# Substitutions in a nanobody against the toxin RelE

The target was the addiction module toxin RelE from the Patescibacteria group.

Target sequence: MKVIYHPEVEEKIRSLPDEDRARVVKVIDLFSDYKFRLTQIYLKKITKDIWELRGGRYRLLFGIIDRNIIVVTMFRKQTQRTPIREIKLAVRRFKDYEI

Starting nanobody, numbered sequentially along the chain: QVQLQESGGGLVQAGGSLRLSCAASGRTRGIRAMGWYRQAPGKEREFVATIVGRGITEYADSVKGRFTISRDNAKNTVYLQMNSLKPEDTAVYYCAATRSLYPLEDYSSPSVYDYWGQGTQVTVSS

Co-folded model of the target and the binder:
Amino acid sequence: MKVIYHPEVEEKIRSLPDEDRARVVKVIDLFSDYKFRLTQIYLKKITKDIWELRGGRYRLLFGIIDRNIIVVTMFRKQTQRTPIREIKLAVRRFKDYEI
Amino acid sequence: QVQLQESGGGLVQAGGSLRLSCAASGRTRGIRAMGWYRQAPGKEREFVATIVGRGITEYADSVKGRFTISRDNAKNTVYLQMNSLKPEDTAVYYCAATRSLYPLEDYSSPSVYDYWGQGTQVTVSS
Repeated sequence: MKVIYHPEVEEKIRSLPDEDRARVVKVIDLFSDYKFRLTQIYLKKITKDIWELRGGRYRLLFGIIDRNIIVVTMFRKQTQRTPIREIKLAVRRFKDYEI
Repeated sequence: QVQLQESGGGLVQAGGSLRLSCAASGRTRGIRAMGWYRQAPGKEREFVATIVGRGITEYADSVKGRFTISRDNAKNTVYLQMNSLKPEDTAVYYCAATRSLYPLEDYSSPSVYDYWGQGTQVTVSS
């Protein structure tokens, strides 16, 4: 199972401070190892196709295509609820990967 | 199991435009990305552009702003619109396709593509 970042997400991760980037990479590695066995501390279902992965102050929205993890948004946590704008963006970007 | 057929090449003056097409046939279900490479005489084959899924694109630096890759969603056909052509763009242009998703940067490597066309000549004269 490979991790594929949407270009905008990859750029965001690259621009993070080293400590923050390490936290994001670590939670992605945890998901790569444990998949959906992760607890709700790290993982929450958002829509039918979109999940939220929780890494410190950051949240990553992703879906699965052909056993690949497609990370479509990343944002800094501001509230307990996932912003509707981020969910809509994740759905739109995820559809760009579908054929 | 997949055949790729390029068309639209030819002779054009510097500053001109051409539109290349690549039609995929055969077992085309599951093609995740298609792209273009080119090879000039005496040089190695080089990446030009790729389109992943419905519209995620990447370009070689040498063609950014001049070339546009696009896909017809109803057909398994990809296009390369080439504007502001230069003599340095003279090459055989190859279409390529893969059934696999990769990080976007990986599509600049020819090793990620499963299928290749036979190529179409583009010649840009001064």

All structures and changes in binding described here were computed by a model, not measured.

## 1. G55R

G55R, in the nanobody's CDR2 loop, was predicted to strengthen binding. The glycine had only grazed target D96, whereas the arginine packed against it and formed a salt bridge. Neighbouring binder R54 also gained contact with target I99. Pairing a positive side chain with the aspartate probably accounted for the gain. This variant became the template, the best design so far and the basis for further substitutions.

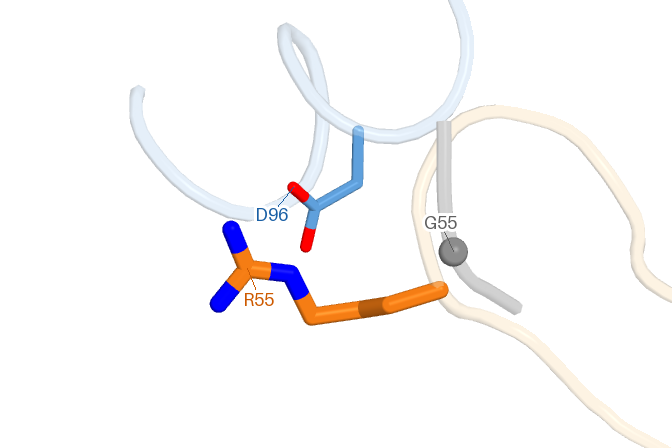
G55R beside target D96, with the old side chain in gray, the new one in orange and the target in blue. Here and below, any dashes link polar atoms that lie close in one sampled model; some don't hold up in repeat predictions, and the text doesn't count them.

## 2. Y102W

With Y102W in CDR3, predicted binding stayed about the same. The tyrosine had brushed target K2 and I4, and the larger tryptophan settled against K2, while binder R54 lost its contact with target I99. These small changes may have cancelled out, and the template kept Y102.

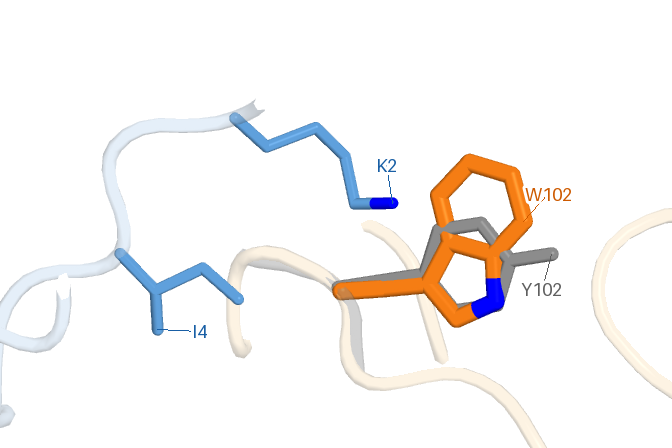
Y102W with target K2 and I4.

## 3. G53R

The CDR2 variant G53R was predicted to bind far more weakly. The glycine had made glancing contact with target D96, Y97 and I99, but with arginine the nanobody could not be placed reliably, so no new contacts could be assigned. Glycine fits tight spaces and allows unusual backbone angles, and either property may have mattered here. G53 stayed.

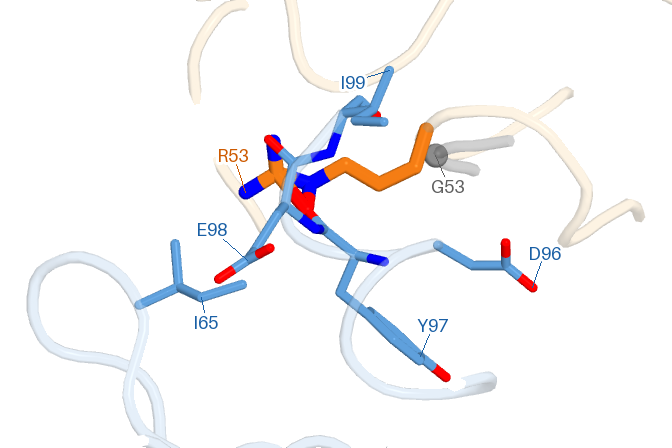
G53R with target I65, D96, Y97, E98 and I99.

## 4. R32D

The modelled interaction got much weaker with R32D in CDR1. The arginine had formed a salt bridge with target D66, and the variant had no dependable binding arrangement. Reversing the charge presumably replaced attraction with repulsion between aspartates. The substitution was dropped.

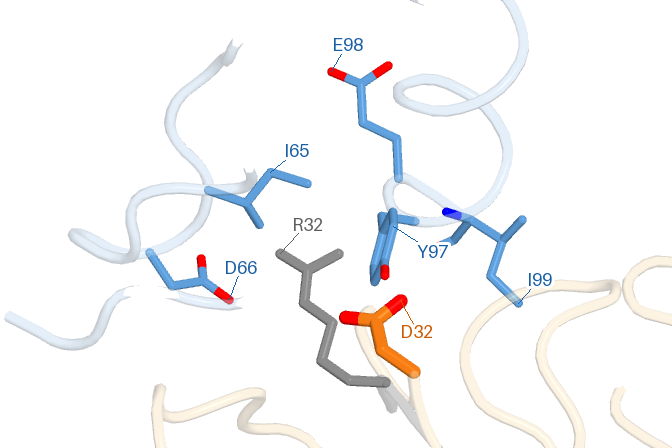
R32D laid onto the template's pose, with target I65, D66 and Y97 to I99.

## 5. G30R

G30R, also in CDR1, was predicted to bind more tightly. The glycine had made no consistent contact with the target, and the arginine only just reached target I99, the last residue of the chain. So faint a contact did not explain the improvement. The template now carried G30R+G55R.

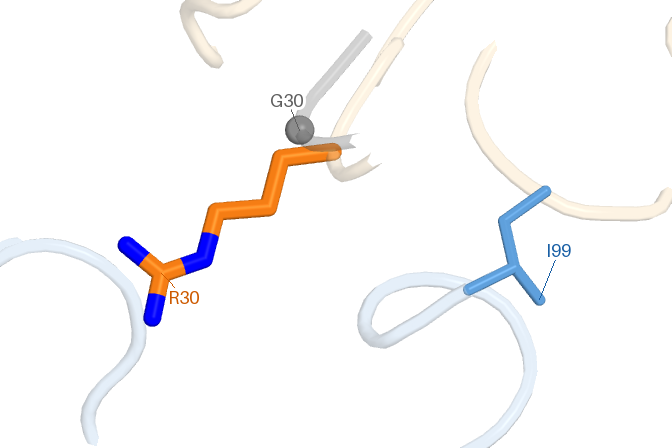
G30R with target I99.

## 6. E105R

E105R in CDR3 left predicted binding essentially unchanged. The glutamate had sat near the similarly charged target E10. Arginine turned that pairing into a salt bridge, but brought its own positive charge close to target R14.

Elsewhere, binder R54 lost a salt bridge with target D96, and binder R71 and L101 came away from target I99 and Y97, respectively. Relieving one repulsion seemed to carry offsetting costs in this patch of mixed charge, and E105 was retained.

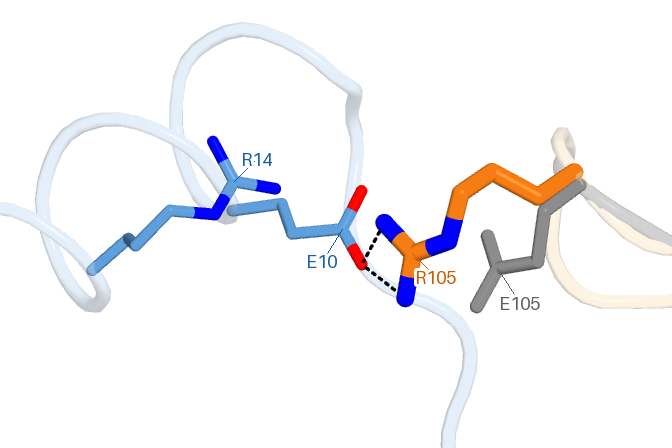
E105R with target E10 and R14.

## 7. P103N

The modelled interaction got stronger with P103N in CDR3. Proline had lain in light contact with target V3 and I4, whereas asparagine hydrogen-bonded to the backbone of target V3 and Y5.

These target residues lie in a strand. An amide side chain can both donate and accept hydrogen bonds, which likely made it a good partner for the strand's exposed backbone. The template became G30R+G55R+P103N.

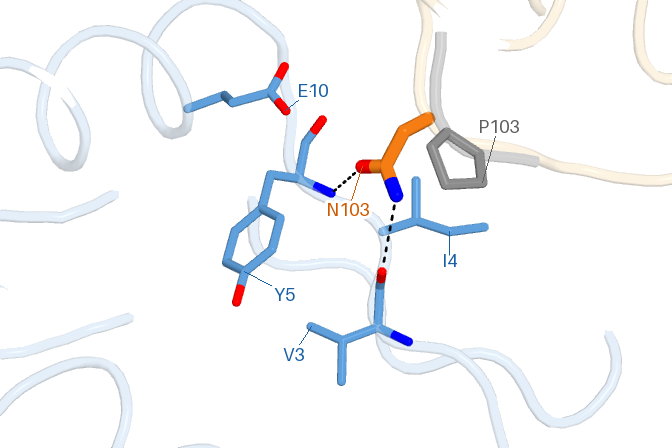
P103N with target V3, I4, Y5 and E10.

## 8. I56F

I56F in CDR2 was predicted to weaken binding. Isoleucine had rested on target P7 and Y97. Phenylalanine kept those partners and added target H6 and D96, but binder V52 lost its packing against target Y97. The ring may have disturbed the neighbouring fit even as it touched more of the target. The template kept I56.

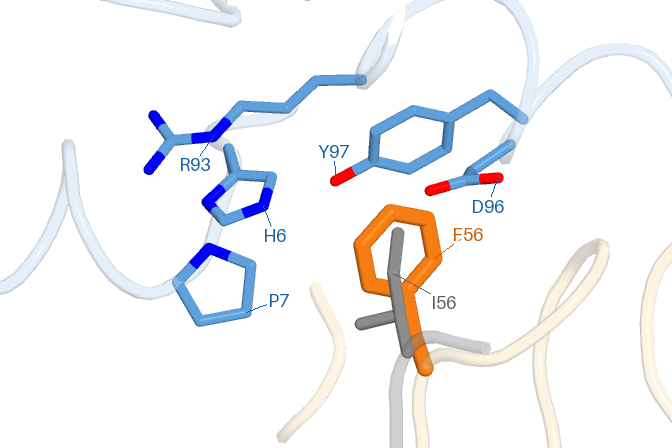
I56F with target H6, P7, R93, D96 and Y97.

## 9. R32H

The R32H variant was predicted to bind about as well as the template. Histidine replaced the salt bridge to target D66 with a hydrogen bond and packed against target I99. Binder R30 gained contact with target D66, and binder L101 shifted from target Y97 to N68. Meanwhile, binder R54 left target I99, and binder N103 lost its hydrogen bond to target V3.

A hydrogen bond to the aspartate, together with the new packing, apparently could stand in for the salt bridge. With no net gain, R32 remained.

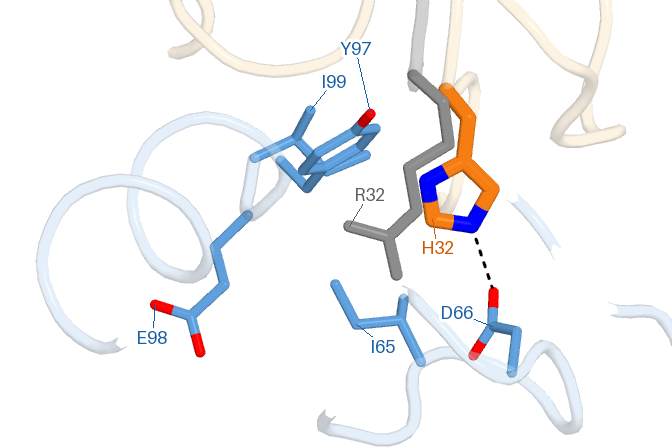
R32H with target I65, D66 and Y97 to I99.

## 10. L104P

L104P in CDR3 made little difference to the modelled interaction. Like leucine, proline packed against target P7, and it also reached target E10. Binder I56 gained contact with target H6, as did binder N103 with target I4. The additional contacts brought no predicted advantage, so L104 stayed.

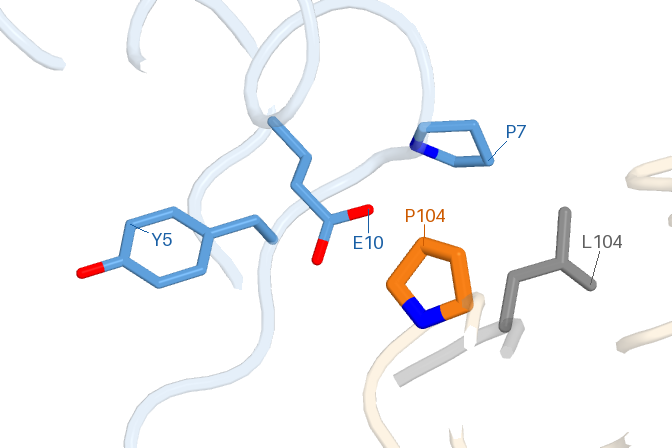
L104P with target Y5, P7 and E10.

## 11. I56Y

The I56Y variant was predicted to bind far worse. Where isoleucine had nestled against target P7 and Y97, tyrosine yielded no trustworthy model of the complex. Taken with I56F, this suggested that the site suited a compact aliphatic side chain better than an aromatic ring. The hydroxyl may have added crowding or been costly to bury, though there were no reliable contacts to confirm this. The template was unchanged.

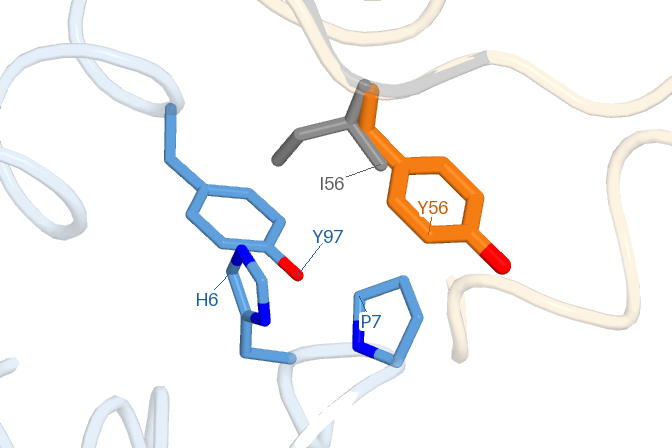
I56Y laid onto the template's pose, with target H6, P7 and Y97.

## 12. N103M

With N103M, the modelled interaction got weaker. Methionine lay against target I4, Y5 and E10 but gave up asparagine's hydrogen bonds to the backbone of target V3 and Y5. Binder L101 also lost contact with target Y97. Both proline and methionine had now fallen short of asparagine, suggesting that hydrogen bonding was worth more here than nonpolar contact. N103 was kept.

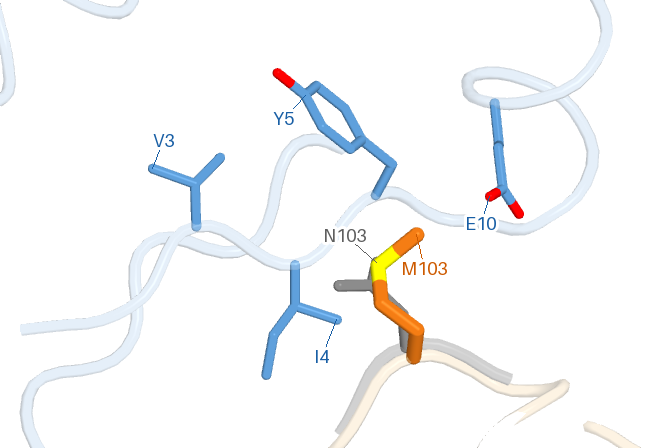
N103M with target V3, I4, Y5 and E10.

## 13. L101H

L101H in CDR3 was predicted to weaken binding greatly. Leucine had packed against target I65 and Y97, with a backbone hydrogen bond to target K2. Histidine kept the K2 and I65 contacts, added target I4, D66 and N68, and hydrogen-bonded to D66, but it no longer rested on Y97.

Binder R54 and R55 gained backbone hydrogen bonds with target E98 and D96, respectively. However, binder R54 lost target I99, binder I56 lost target P7, and binder N103 lost its bond to target V3. A polar ring in this hydrophobic spot seemed to shift the whole interface, at a cost the new bonds did not repay. L101 remained.

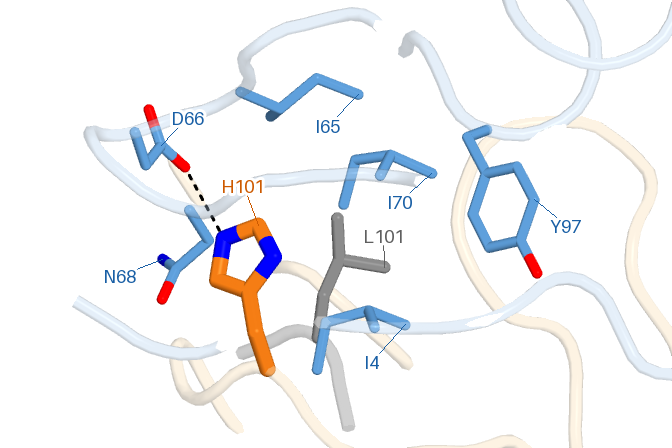
L101H with target I4, I65, D66, N68, I70 and Y97.

## 14. R32T

The R32T variant was predicted to bind more weakly. The salt bridge with target D66 disappeared, and threonine found no lasting contact of its own. As with R32H, binder L101 moved from target Y97 to N68, binder R54 left target I99, and binder N103 lost its bond to target V3.

Because histidine had shared those changes without a penalty, the likely problem was that threonine was too short to engage the target. The template kept R32.

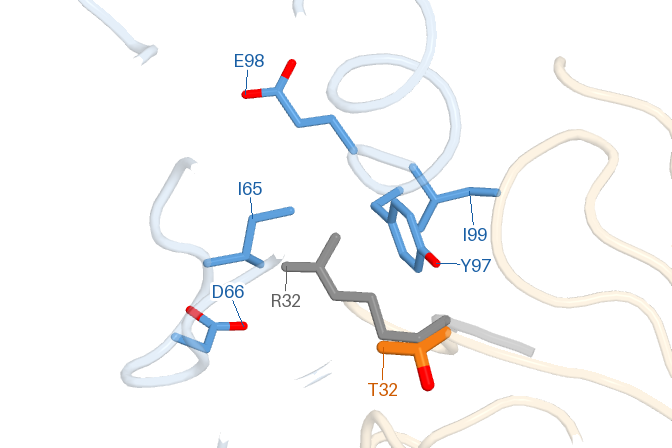
R32T with target I65, D66 and Y97 to I99.

## 15. G53N

G53N made the modelled interaction much weaker. Glycine had only skimmed target D96 and I99, while asparagine packed against target D96 and Y97 and hydrogen-bonded to the D96 backbone. Binder R32 also gained a hydrogen bond to the backbone of target Y97 and contact with target I99.

The flanking residues lost out: binder V52 came off target Y97, and binder R54 lost both its packing and its backbone hydrogen bond with target D96. Together with G53R, this suggested that a side chain here kept CDR2 from lying close to the target. G53 was retained.

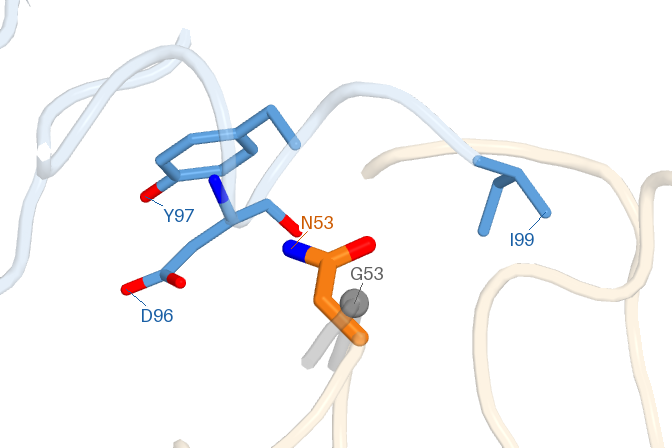
G53N with target D96, Y97 and I99.

## 16. L104I

Predicted binding held roughly level with L104I. Isoleucine rested on target P7 just as leucine had, although binder R54 lost contact with target I99. Leucine, proline and isoleucine all appeared able to supply the nonpolar contact at this position, and the template was left as it was.

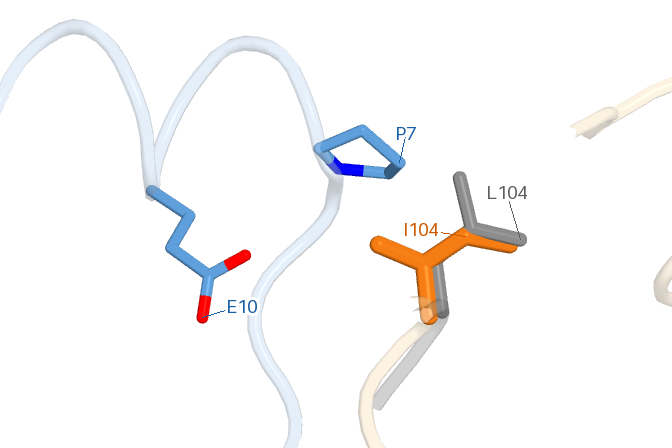
L104I with target P7 and E10.

## The best design and what the predictions favor

The best design carried G30R+G55R+P103N and was predicted to bind far more tightly than the starting nanobody, with a confidently modelled interface.

Final sequence: QVQLQESGGGLVQAGGSLRLSCAASGRTRRIRAMGWYRQAPGKEREFVATIVGRRITEYADSVKGRFTISRDNAKNTVYLQMNSLKPEDTAVYYCAATRSLYNLEDYSSPSVYDYWGQGTQVTVSS

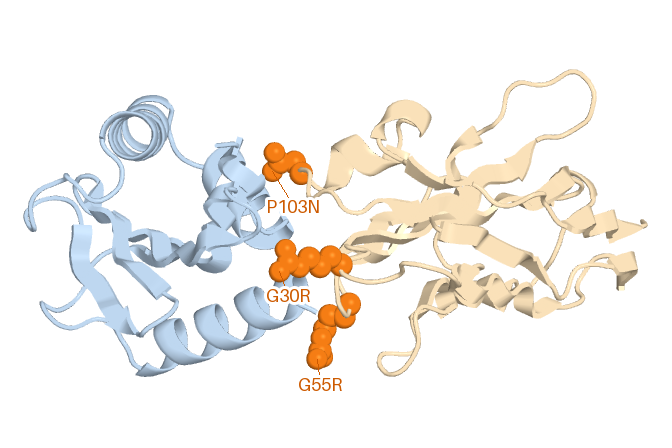
The final complex, with the target in pale blue, the binder in pale orange and the side chains of G30R+G55R+P103N as orange spheres.

At the target's aspartates, the predictions favored partners that could reach and bond to them. Binder R54 and R55 formed salt bridges with target D96, even though R55 lay near target R92. Binder position 32 suited arginine or histidine, both of which engaged target D66. Arginine was also favored over glycine at binder position 30, for unclear reasons.

Along the target's first strand, the preference was for asparagine at binder position 103, hydrogen-bonded to the backbone. The hydrophobic surface formed by target P7, I65 and Y97 was well served by the binder's aliphatic V52, I56 and L101, with glycine at position 53 apparently letting CDR2 sit close. Binder positions 102, 104 and 105 tolerated the substitutions tried without benefiting from them.

In the binder, the predictions argued against an acidic or short side chain at 32, replacing the glycine at 53, aromatic rings at 56, histidine at 101 and nonpolar residues at 103. They favored new contacts that left the existing hydrophobic packing and backbone hydrogen bonds in place.